Side-chain replacements in a minibinder against an OmpH family protein

The target, an OmpH family outer membrane protein from Natronospirillum: MRTLIRFSTFLLTASLLASLAQAQSDISIAVIDQERVLFGSDAAQAASSELRQQFGGQEEQVRQLEQQITEMRERGESEQALMSDDEVEELQQEIQFLLQQRQQLVQQLQNAQQERRRSFVEEYEGQLTQILEEIIEEEGIDLLISTDEVLYARPDLDITEEALNRFNDLVGGN

The starting binder, 79 residues long: SEEDKKIVAEIRSLQAQLKQEKDIAKANKLLAQLRKVIQKAAKSPGLKKEAKLASIIFAATQSLFQGKDFYEKNPDFFQ

The site is a helical surface of the target, running roughly from Ser48 to Arg117 and mixing charged, polar and hydrophobic side chains. The starting binder meets it mainly with its third helix and C-terminal loop, with some contact from its first helix. All structures and outcomes here are computed, and none is confirmed by experiment. Each candidate is made from, and compared with, the parent sequence, meaning the best design up to that point.

What is the expected effect of L53F, in the binder's third helix, on binding?

Result: It is expected to diminish binding greatly, so the parent stays. Leu53 rests against the target's Gln80, Met83 and Val88. The larger Phe53 keeps Gln80 but otherwise lies against Gly76, Glu77 and Leu91, while binder Lys49 loses its packing with target Asp85 and Val88. In this sequence, the ring seems to unsettle the neighbouring contacts.

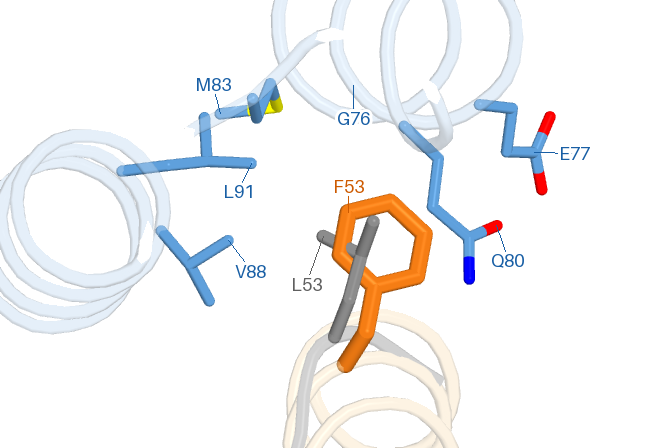
L53F near target Gln80, Met83, Val88 and Leu91, with the old side chain gray, the new one orange and target residues blue. Throughout, dashed lines are the polar contacts of just the one model drawn; the text goes by what most predictions agree on, which may be fewer bonds.

Would you keep the Y71R variant or drop it?

Result: Keep it; predicted binding improves, and it becomes the parent. Tyr71, late in the third helix, only grazes the target's Glu59, Val62 and Glu66. Arg71 forms a salt bridge with Glu66. A long, positive side chain probably makes better use of this acidic spot than a neutral ring does.

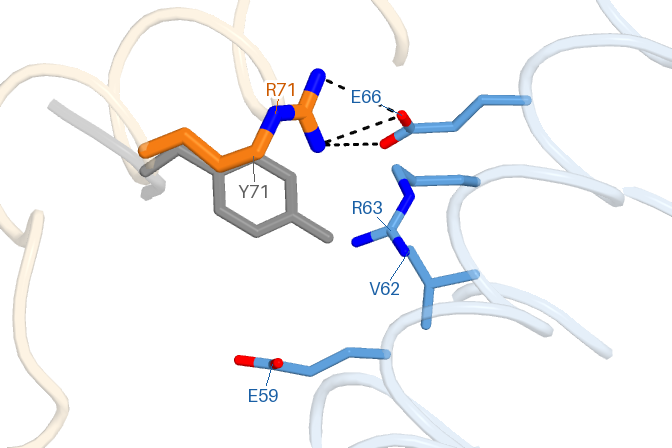
Y71R with target Glu59, Val62, Arg63 and Glu66.

Is the interaction with the target likely to be reinforced by S63D together with D76Y?

Result: No, it is likely left as is, and neither replacement is kept. In the third helix, Ser63 hydrogen-bonds to target Arg102. Asp63 makes a salt bridge there, packs against Leu99 and hydrogen-bonds to Gln103. In the loop, Asp76 skims target Ser48 and Arg52, whereas Tyr76 leans on Ser48 and hydrogen-bonds to the backbone of Phe39. The contacts do not explain why these additions bring no gain.

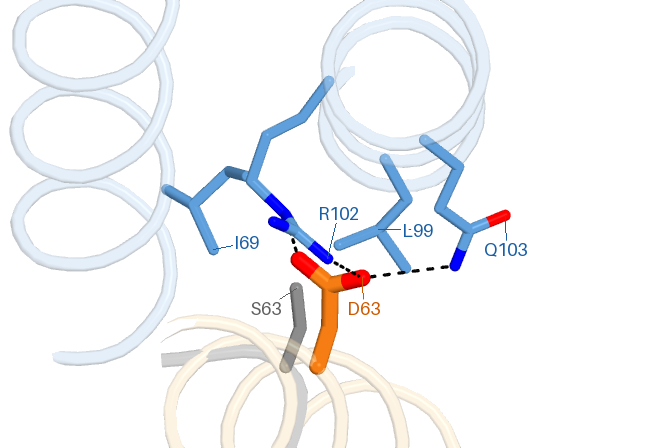
S63D with target Leu99, Arg102 and Gln103.

How are S63V and G67A together expected to affect binding?

Result: They are expected to enhance it, and both enter the parent. Val63 trades serine's hydrogen bond for packing against target Leu99 and Arg102. Ala67, like the glycine before it, hardly reaches target Glu66 and Arg102, but alanine generally steadies a helix. Binder Phe78 also gains contact with target Arg52 and Phe55. Better packing, a firmer helix or both could be responsible.

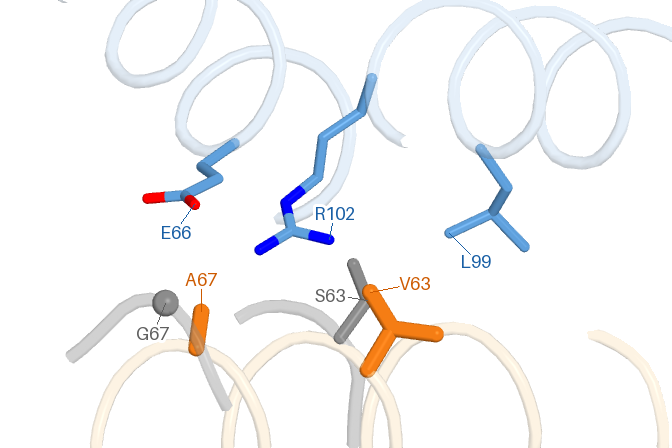
S63V and G67A with target Glu66, Leu99 and Arg102.

Would you keep or drop the L64Y variant?

Result: Drop it; predicted binding suffers. Leu64, in the third helix, nestles against the target's Glu66, Ile69 and Thr70. Tyr64 merely brushes Thr70 and Arg73, and binder Phe78 loses target Arg52 and Phe55. The ring may be too bulky to settle where leucine does.

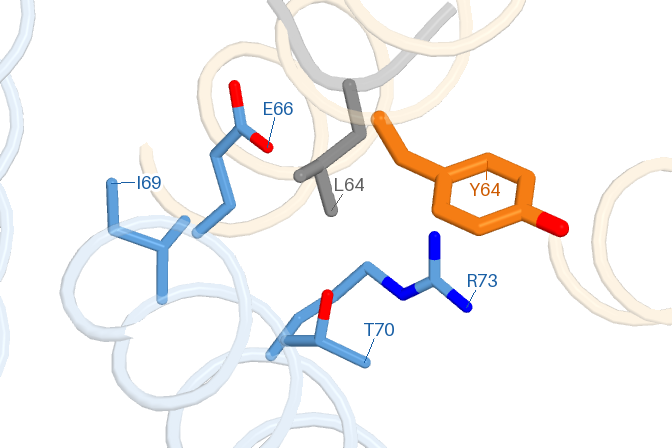
L64Y with target Glu66, Ile69, Thr70 and Arg73.

Is the interaction likely to be reinforced by S13A?

Result: No, it is likely unchanged, and the parent stays. Position 13 lies in the binder's first helix, where neither serine nor alanine makes lasting contact with the target, so there is probably little to gain or lose.

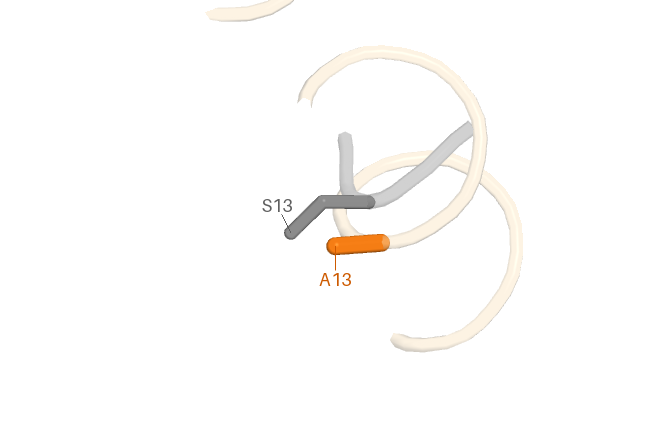
S13A, with no target residue close enough to be drawn.

What effect on binding is expected from Q79K, at the binder's C-terminus?

Result: Essentially none is expected, and the parent stays. Gln79 lightly touches target Glu59 and Arg63, while Lys79 lies just as loosely by Ser48 and Arg52. The new charge finds no steady partner, which may be why it matters little.

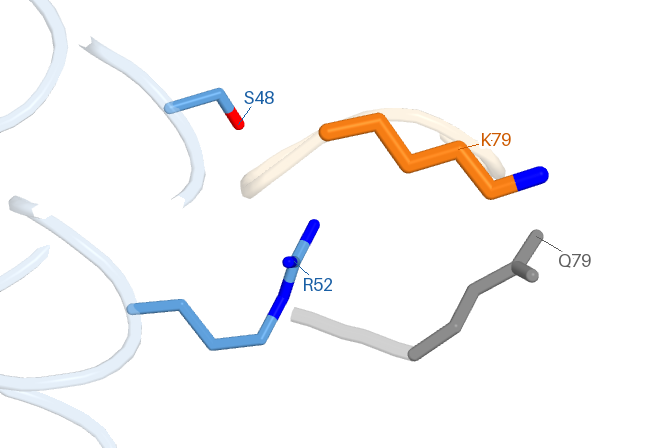
Q79K with target Ser48 and Arg52, the old binder laid onto the new pose.

Would you keep the K19H variant or drop it?

Result: Either way; predicted binding hardly shifts, so Lys19 remains. In the current parent, this first-helix lysine makes only slight contact with target Glu74 and Glu77. His19 packs against Glu74, but that contact appears too peripheral to count for much.

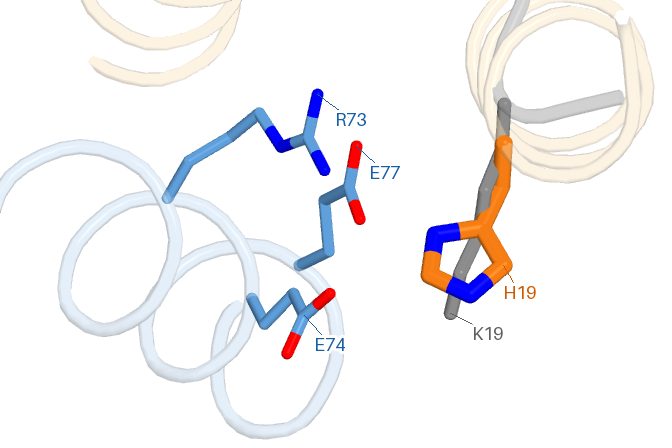
K19H with target Arg73, Glu74 and Glu77.

Is the interaction likely to be reinforced by S13A combined with A60G?

Result: No, it is likely undermined, and the parent stays. Position 13 again has no steady contact. Ala60, in the third helix, presses against target Arg73, whereas Gly60 only grazes Ile69. Because S13A alone is neutral, the glycine is the probable cause: it removes a packing methyl group and may loosen the helix.

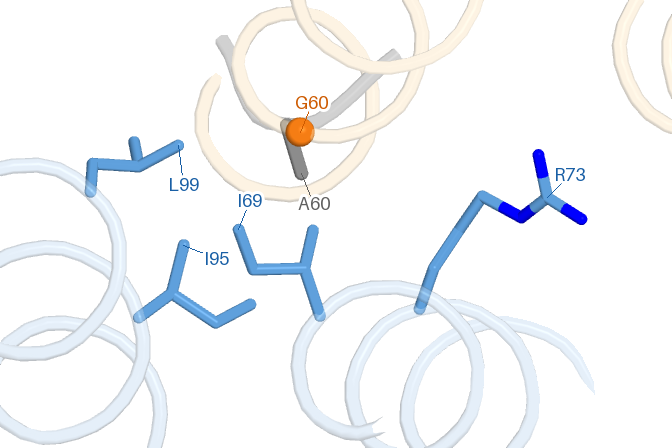
A60G with target Ile69, Arg73, Ile95 and Leu99.

What is the expected effect of A60G paired with L64E?

Result: Binding is expected to stay about the same, and neither is kept. Gly60 again gives up the packing against target Arg73. Glu64 loses leucine's contacts with target Glu66 and Ile69, but hydrogen-bonds to Thr70 and forms a salt bridge with Arg73. These polar contacts may offset the cost of glycine, although L64E is not tested alone.

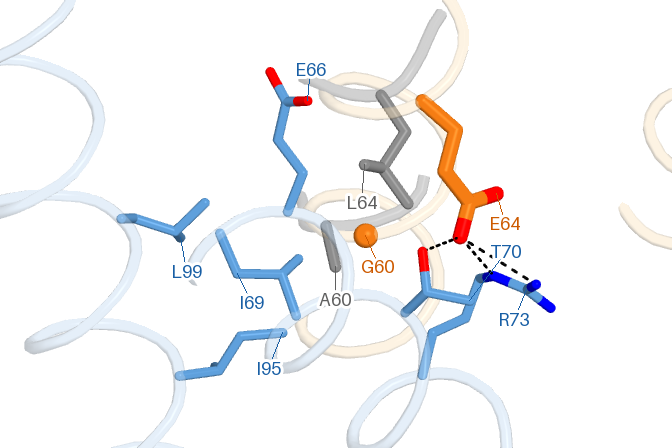
L64E and A60G with target Glu66, Ile69, Thr70 and Arg73.

Would you keep or drop the variant carrying A67G and R71Y?

Result: Drop it; predicted binding suffers. Both replacements restore starting residues. Position 67 remains on the fringe of the interface, but Tyr71 loses arginine's salt bridge to target Glu66 and its packing against Arg63. Binder Phe78 also loses target Arg52, Phe55 and Glu59. This fits the earlier benefit of Arg71, though the glycine may share the blame.

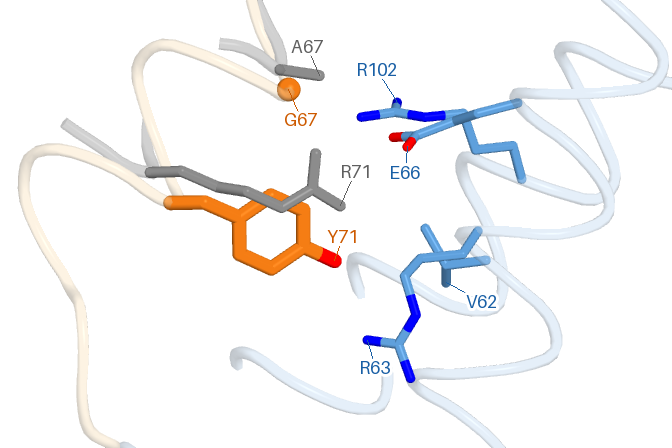
R71Y and A67G with target Val62, Arg63, Glu66 and Arg102.

Is the interaction likely to be reinforced by L64I?

Result: No, it is likely left as is, so Leu64 remains. Ile64 keeps the packing against target Glu66 and Ile69 and gives up Thr70. An aliphatic side chain of the same size seems to serve about equally well.

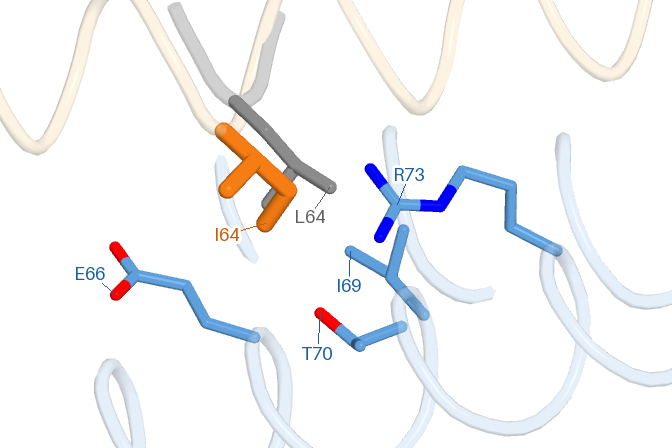
L64I with target Glu66, Ile69, Thr70 and Arg73.

How are L53F and F78L together expected to affect binding?

Result: They are expected to enhance it, and both enter the parent. In the loop, Leu78 keeps phenylalanine's contacts with target Leu51, Arg52, Phe55, Glu59 and Leu109, and adds a backbone hydrogen bond to Gln113. Phe53 gives up leucine's contact with target Met83 but this time retains Val88 and Gln80, while reaching Gly76, Leu91 and Gln92. Binder Lys49 gains a salt bridge to target Asp85.

L53F alone fares very badly in the starting sequence, so its effect seems to depend on context. The parent has changed since then, and F78L is not tested alone, so neither replacement can take the credit.

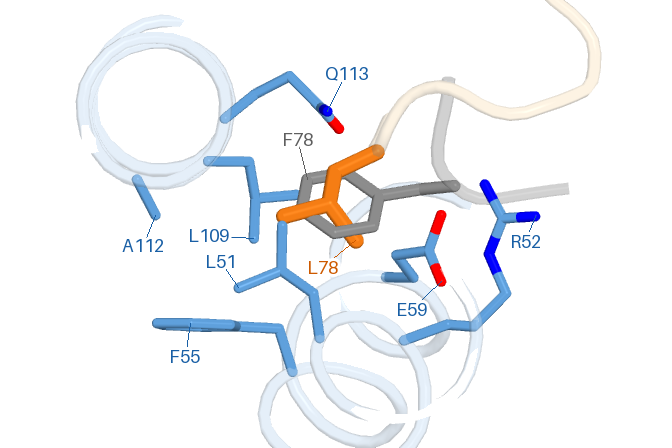
F78L with target Leu51, Arg52, Phe55, Glu59, Leu109 and Gln113.

Would you keep the R71K variant or drop it?

Result: Drop it; predicted binding suffers. Lys71 preserves the salt bridge to target Glu66 but loses the packing against Arg63, and the binder's loop loses backbone hydrogen bonds to target Ser48 and Gln113. Charge alone is apparently not enough. Arginine's broad, flat tip may supply useful packing, despite lying near the positive charges of target Arg63 and Arg102.

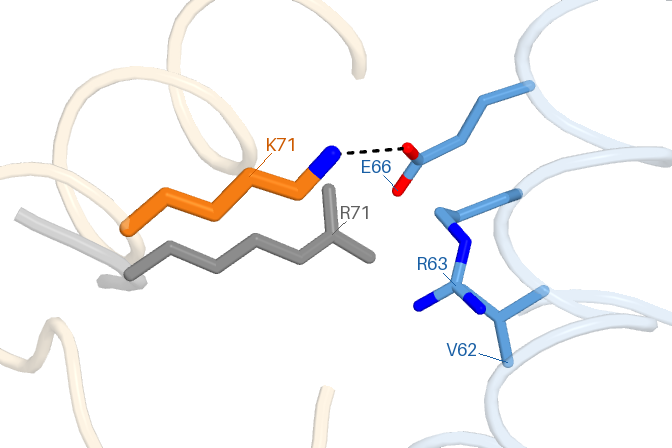
R71K with target Val62, Arg63 and Glu66.

Is the interaction likely to be reinforced by I56V together with L78K?

Result: No, it is likely undermined, and the parent stays. In the third helix, Val56 touches the same target residues as Ile56: Gln92, Ile95 and Gln96. Lys78 leaves the patch around target Leu51, Phe55 and Leu109, making only a backbone hydrogen bond to Arg63, and the loop loses its backbone bonds to target Ser48 and Arg52. Placing a charge at a largely hydrophobic patch is the likelier cause, though the smaller valine may contribute.

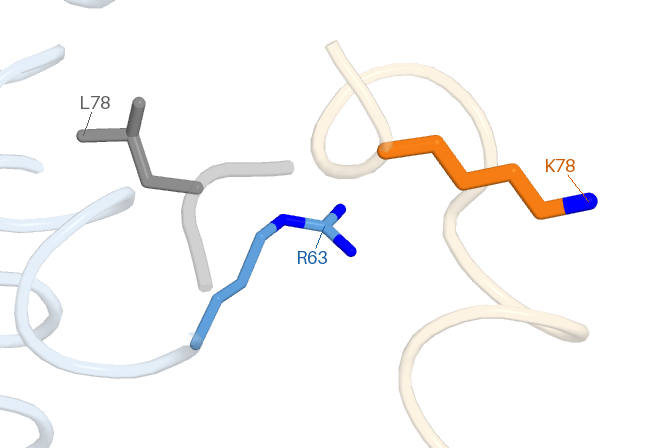
L78K with target Arg63, the old binder laid onto the new pose.

The best design overall carries L53F, S63V, G67A, Y71R and F78L. Its modelled interface is confident, and it is predicted to bind far better than the starting binder.

Its sequence: SEEDKKIVAEIRSLQAQLKQEKDIAKANKLLAQLRKVIQKAAKSPGLKKEAKFASIIFAATQVLFQAKDFREKNPDFLQ

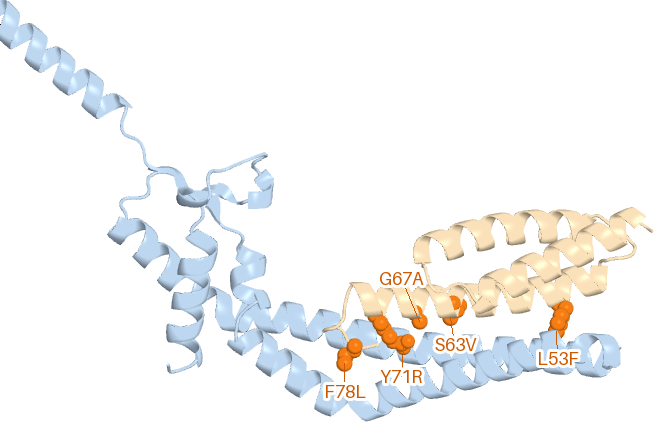
The whole final complex, with the target pale blue, the binder pale orange and side chains that differ from the start as orange spheres.

The predictions favor a binder whose third helix lays mostly nonpolar side chains along this target. Ile56 covers target Ile95, Val63 meets Leu99 and Arg102, and leucine or isoleucine at position 64 sits against Glu66. Alanine is preferred at position 60 and accompanies Val63 at position 67. Phenylalanine at position 53, against target Val88 and Leu91, is favored only in the later sequence that also has Leu78. Charged residues flank this stretch: binder Lys49 and Lys52 pair with target Asp85 and Glu89, and position 71 does best with arginine facing Glu66. The loop is best anchored by a hydrophobic residue at position 78, against target Leu51, Phe55 and Leu109, supported by backbone hydrogen bonds.

The predictions argue against tyrosine at position 64, lysine or tyrosine at 71, an uncompensated glycine at 60 and, probably, lysine at 78. The replacements tried at positions 13, 19 and 79 make little predicted difference.